# Designing a nanobody against a DUF6898 protein

The target is a DUF6898 domain-containing protein from Alphaproteobacteria: MSMQSKNITLNEVLIEFRTIGKVTRVSAIDPITNTEVVTVGDTSRGRKELARVAEQKLRYVLSRNIDKISG

The starting nanobody, numbered sequentially along its chain: QVQLQESGGGLVQAGSSLRLACAATGSTFSISRMGWYRQAPGKQRGMVAIIFSSGSTYYADSVKGRFTISRDNAKNTVYLQMNSLKPEDTATYYCHAVQYPDDIESEDNYNYWGQGTQVTVSS

Modelled complex:
Amino acid sequence: MSMQSKNITLNEVLIEFRTIGKVTRVSAIDPITNTEVVTVGDTSRGRKELARVAEQKLRYVLSRNIDKISG
Amino acid sequence: QVQLQESGGGLVQAGSSLRLACAATGSTFSISRMGWYRQAPGKQRGMVAIIFSSGSTYYADSVKGRFTISRDNAKNTVYLQMNSLKPEDTATYYCHAVQYPDDIESEDNYNYWGQGTQVTVSS
Repeated sequence: MSMQSKNITLNEVLIEFRTIGKVTRVSAIDPITNTEVVTVGDTSRGRKELARVAEQKLRYVLSRNIDKISG
Repeated sequence: QVQLQESGGGLVQAGSSLRLACAATGSTFSISRMGWYRQAPGKQRGMVAIIFSSGSTYYADSVKGRFTISRDNAKNTVYLQMNSLKPEDTATYYCHAVQYPDDIESEDNYNYWGQGTQVTVSS
């Protein structure tokens, strides 16, 4: 399964999944700012929902970084 | 622990090509992605290219069509082919690798950086 073409095309956020058993680890990366967040969730929730959660965490972190810079 | 060894930098004229290499040694299993970043004096370090273990790649807009990242997973080595070099490509180029922790429930990653190799492009 090729995850790279889906992740690269969507929102310029890079997504990596690592699954072992019932646990899936998701890295969401903004390549422009070199910002990465990691979320961990139950594999049964599905990759789409797990990626959405990781992207939301990334957007939150990025918004705080912009607020700190613009102060 | 992972060590990154960079090579291939130098002084070249505009329009020339260079090929950078970065070999990862040490405890290298579970390296998920590798990449190249660059930093010119007075600027922040910026992404140039990323390659995942799957072979998927991503490039900065400023280098698309001119630079190609590739990876030899058996050697844990990443390459950056840099064609049509411009003076604005002048920078220290750093190899980067990300390694997943053994504990899948950890929300940390291990990041490793090379020492940097200088690329200088004269007009």

Nothing here is measured; every structure and every effect on binding is a computed prediction.

## CDR2 and the start of CDR3

The first variant pairs I50R with Y58G in the binder's CDR2. I50 grazes target L14, while Y58 lies against L14 and P31. The pair is worth a look, because it severely impairs predicted binding. No reliable complex emerges. Removing a ring and adding a charge could each spoil this nonpolar contact.

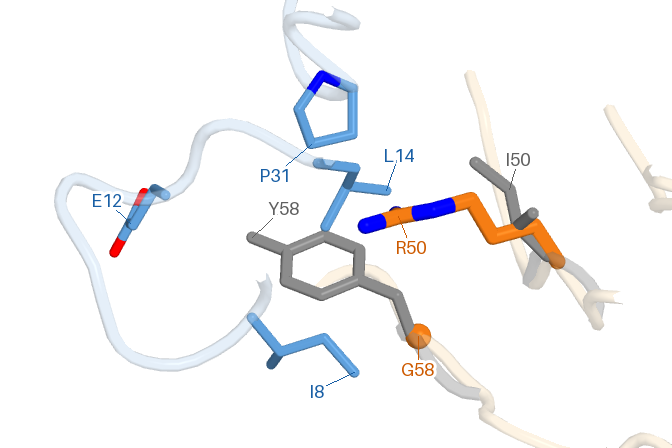
Y58G and I50R on the parent's pose, with old side chains gray, new ones orange and target I8, E12, L14 and P31 blue. Here and below, any dashes link polar atoms that lie close in one sampled model; only those that persist from model to model count as bonds in the text.

P101D replaces a CDR3 proline that rests on target R25 and makes a backbone hydrogen bond to R18. Given this edit, the model expects essentially unaltered binding. D101 makes a backbone bond to R25 instead, and neighboring bonds reshuffle, perhaps offsetting one another.

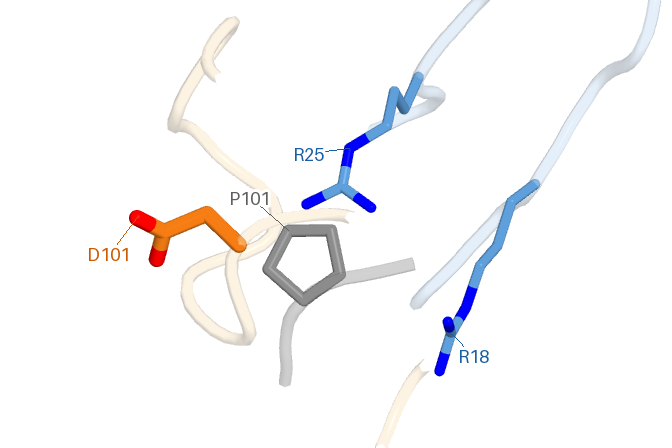
P101D with target R18 and R25.

P101E puts a longer acid in place of the same proline. We flag it as probably indistinguishable from the parent sequence. E101 only brushes target R25. Neither acid forms a salt bridge, which may explain why the nearby arginines offer no reward.

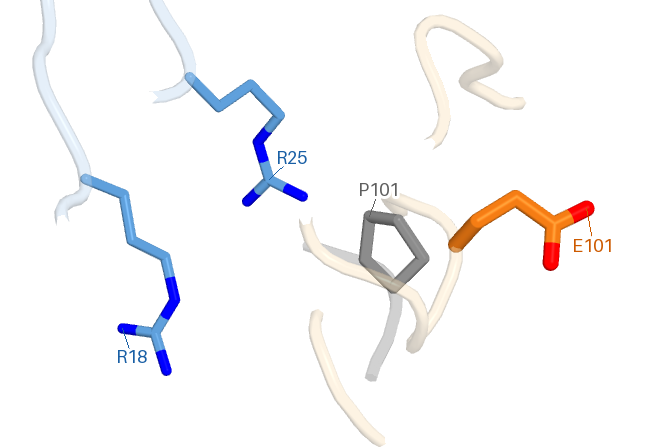
P101E with target R18 and R25.

Y100H changes a tyrosine that hydrogen-bonds to target E16 and leans on R18. In this model, it leaves the binder no better or worse at binding. Histidine keeps the R18 contact without the bond, suggesting that the bond contributes little.

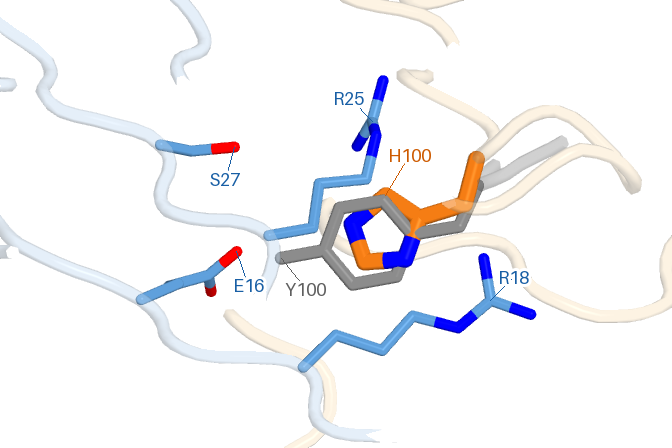
Y100H with target E16, R18, R25 and S27.

Y100F removes just that tyrosine's hydroxyl. The thing to know is that it leaves the predicted interaction about the same. F100 also rests on target R18, so an aromatic ring seems sufficient at this stage.

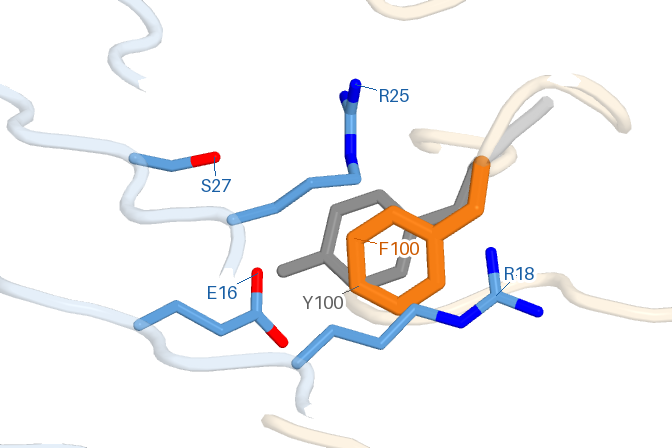
Y100F with target E16, R18, R25 and S27.

## Across the three binding loops

S30N alters a CDR1 serine at the fringe of target R18. It merits attention because it improves predicted binding, and it joins the parent sequence. N30 is equally peripheral, while binder Y100 switches its hydrogen bond from target E16 to R18. The contacts do not clearly explain the gain.

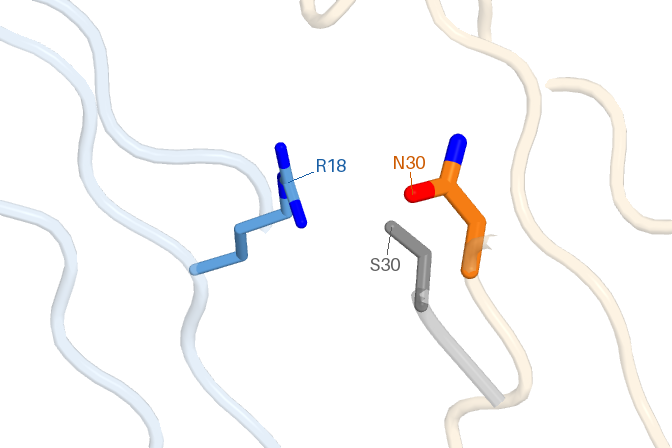
S30N with target R18.

S56I and Y58Q come together in CDR2. S56 has no consistent partner, and Y58 covers target L14 and P31. Given these edits, the model expects greatly diminished binding and cannot place the binder with confidence. Losing the ring at 58 is again a plausible cause, although S56I may contribute.

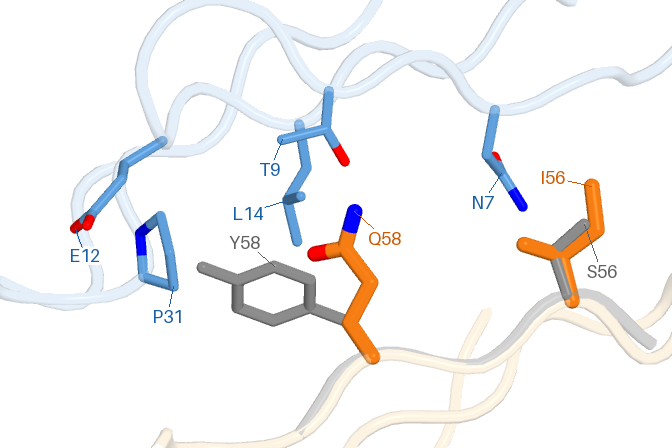
Y58Q and S56I on the parent's pose, with target N7, T9, E12, L14 and P31.

E105Y and N109H both lie in CDR3. E105 skims target V23 and V40, and N109 hydrogen-bonds to R25 and E36. This variant is probably tighter than the parent sequence, and both edits are carried forward.

Y105 now sits against target V23, and H109 against E36 and V38. Binder Y100 moves from R18 toward R25 and S27, and binder S32 gains a bond to E16. Rings plausibly cover the valines better than the old polar side chains, but neither edit can be credited alone.

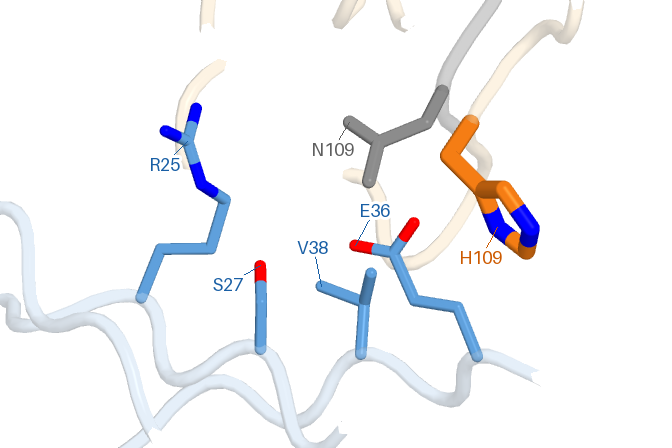
N109H with target R25, S27, E36 and V38.

Y100R replaces a tyrosine that now lies along target R25 and hydrogen-bonds to S27 and E36. In this model, it leaves the binder far worse at binding. R100 keeps the S27 bond and forms a salt bridge with E36, but brings its positive charge close to R25. Repulsion and the missing ring probably outweigh the new bridge.

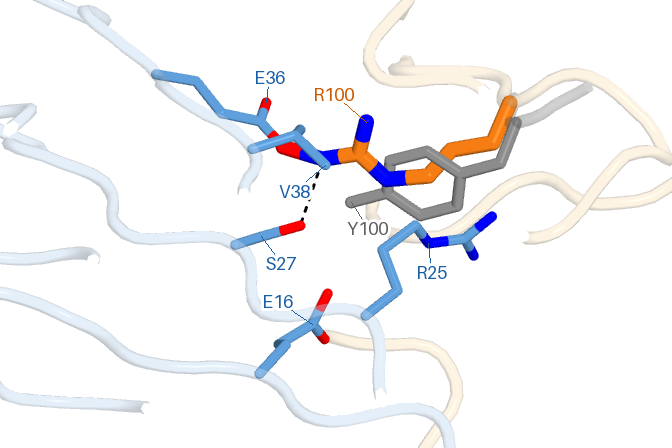
Y100R with target E16, R25, S27, E36 and V38.

## Around target E16 and E36

S32D changes the CDR1 serine bonded to target E16. The predicted interaction stays at about the same strength. D32 finds no lasting partner, while binder R33 gains a bond to target N34. The serine's bond appears expendable.

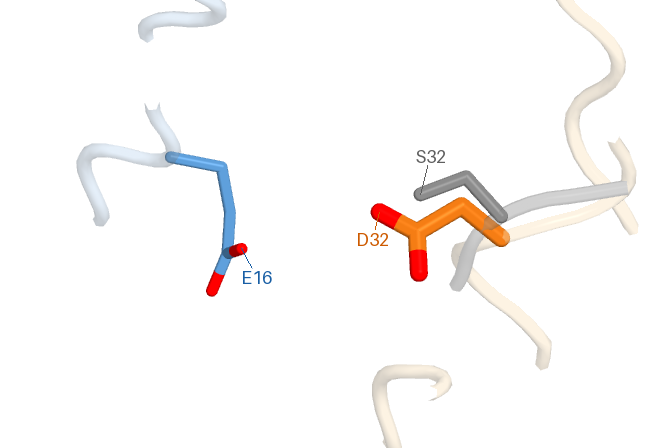
S32D with target E16.

S32R and R33T remove that serine along with an arginine that contacts target I29 and forms a salt bridge with E36. The combination is notable for sharply impairing predicted binding. No dependable pose is found. Since position 32 tolerates at least aspartate, suspicion falls on the loss of R33, though R32 is not cleared.

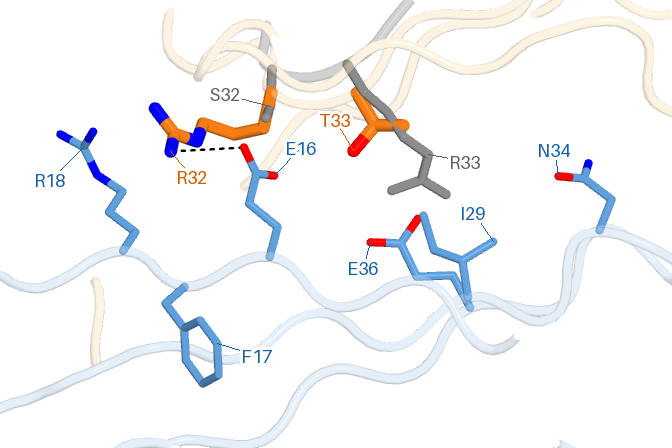
R33T and S32R with target E16, F17, R18, I29, N34 and E36.

V98D and Y105W edit a valine just reaching target E36 and the tyrosine on target V23. Given this pair, the model expects diminished binding. W105 spans V23 and V40, but D98 sits close to E36, and binder Y100 loses its bond to that glutamate. Repulsion between the acids may outweigh any extra packing.

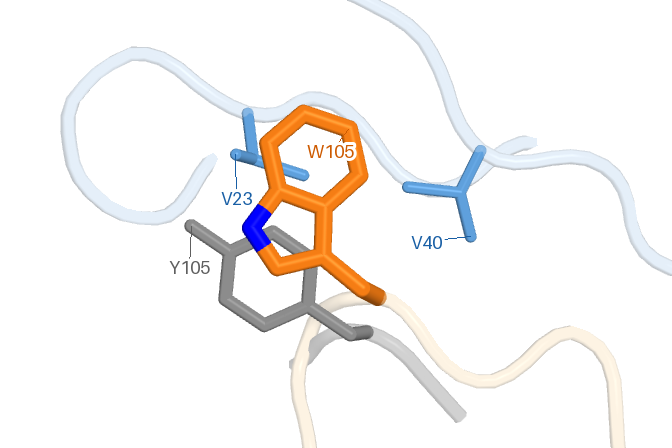
Y105W with target V23 and V40.

R33D reverses the charge of the arginine beside target I29 and E36. We flag it as probably far looser than the parent sequence. The model yields no trustworthy complex. This single edit shows that the position matters, most likely because attraction to E36 becomes repulsion and the shorter side chain covers less of I29.

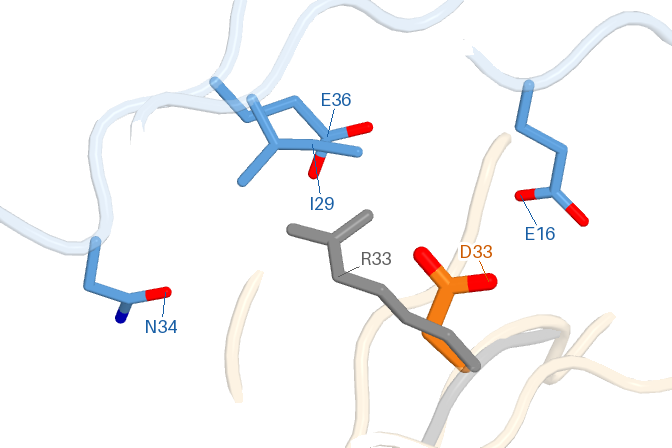
R33D on the parent's pose, with target E16, I29, N34 and E36.

F52R and Y100D replace two rings: F52 on target L14, E16 and I29, and Y100 among R25, S27 and E36. In this model, they leave the binder worse at binding. New salt bridges join R52 to E16 and D100 to R25. However, the I29 contact disappears and D100 lies near E36, so the bridges seem not to repay their costs.

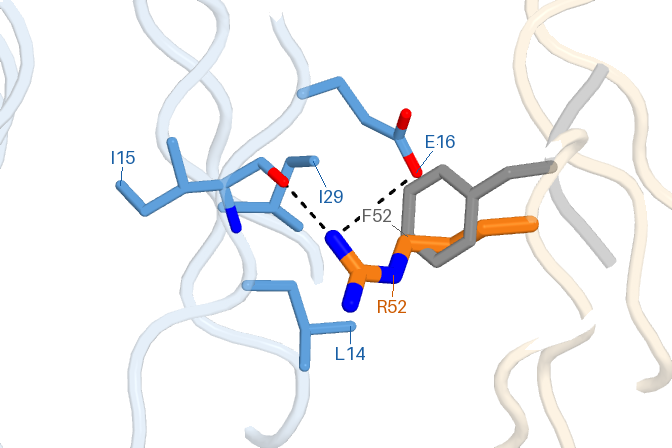
F52R with target L14, I15, E16 and I29.

## The edges of the interface

E107D and H109Y come next. E107 stretches across target V38, T39 and V40, hydrogen-bonds to the V40 backbone and forms a salt bridge with K57. H109 rests on E36 and V38. The thing to know about this pair is that it greatly weakens the predicted interaction.

D107 keeps V38 and K57 but lets go of T39 and V40. Y109 retains histidine's contacts and adds a bond to the E36 backbone. Reduced coverage of the strand is one possible cause, and the bulk of Y109 is another.

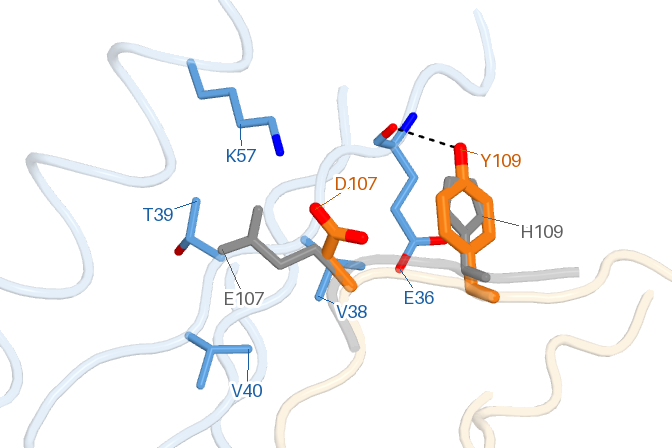
E107D and H109Y with target E36, V38, T39, V40 and K57.

Y58L replaces a tyrosine that now touches target E12, L14 and P31 and hydrogen-bonds to E12. It deserves a look because it impairs predicted binding. Leucine keeps only P31. Together with the earlier paired edits, this suggests that the site needs tyrosine's reach, and that a merely nonpolar side chain falls short.

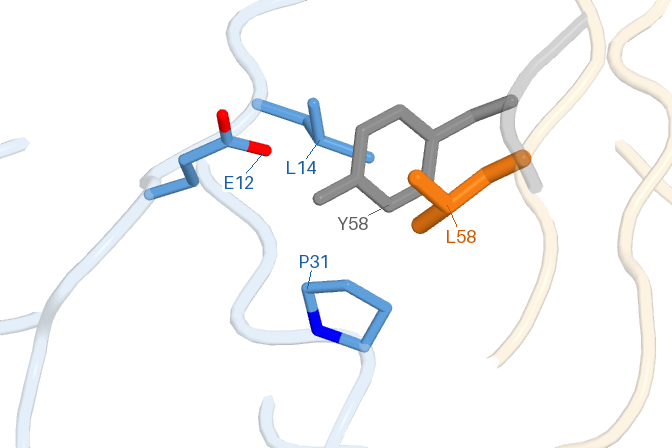
Y58L with target E12, L14 and P31.

Y105S and E107T shrink the ring on target V23 and the glutamate spanning V38 to V40 and reaching K57. Given both, the model expects about unaltered binding. S105 makes only glancing contact, while binder I104 gains contacts with target R18 and R25. T107 loses the salt bridge and backbone bond but still covers V38, T39 and V40. Set beside the D107 variant, this hints that coverage matters more than charge, although both edits have partners.

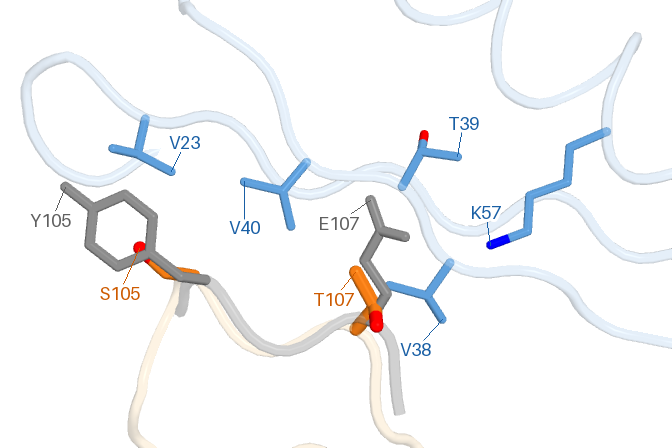
E107T and Y105S with target V23, V38, T39, V40 and K57.

I104P changes a CDR3 isoleucine lying against target I20 and V23. It is probably tighter than the parent sequence and is kept. P104 touches only I20, so contacts do not explain the gain. Proline may help hold the loop in a suitable shape.

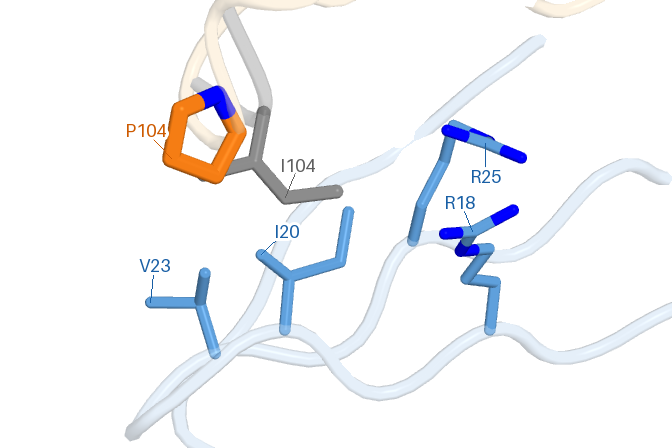
I104P with target R18, I20, V23 and R25.

## What the target wants

The best design carries S30N, I104P, E105Y and N109H. It is predicted to bind far better than the start, with moderate confidence in the modelled interface.

Its sequence is: QVQLQESGGGLVQAGSSLRLACAATGSTFNISRMGWYRQAPGKQRGMVAIIFSSGSTYYADSVKGRFTISRDNAKNTVYLQMNSLKPEDTATYYCHAVQYPDDPYSEDHYNYWGQGTQVTVSS

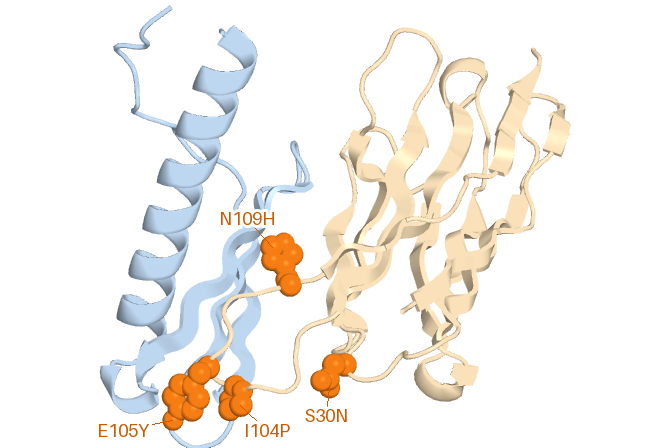
The final complex, with the target pale blue, the binder pale orange and side chains that differ from the start as orange spheres.

The predictions favor a long, positive side chain at binder position 33, against target I29 and E36, and tyrosine at 58, spanning E12, L14 and P31. They favor an uncharged ring at 100, where target R25 and E36 give either charge something to repel it. Binder F52 covers target L14, E16 and I29, although it is never tested alone. Framework residues Y37 and M47, never edited, meet target N34 and P31.

Further along CDR3, the predictions favor proline at 104 beside target I20, and a side chain at 107 that covers V38 to V40, apparently with or without a charge. Y105 and H109 help as a pair, though the ring at 105 may be dispensable. Asparagine is favored at 30 for unclear reasons, while 32 and 101 tolerate acids.

The predictions argue against placing acids close to target E36, shrinking Y58, or trading well-seated rings for salt bridges.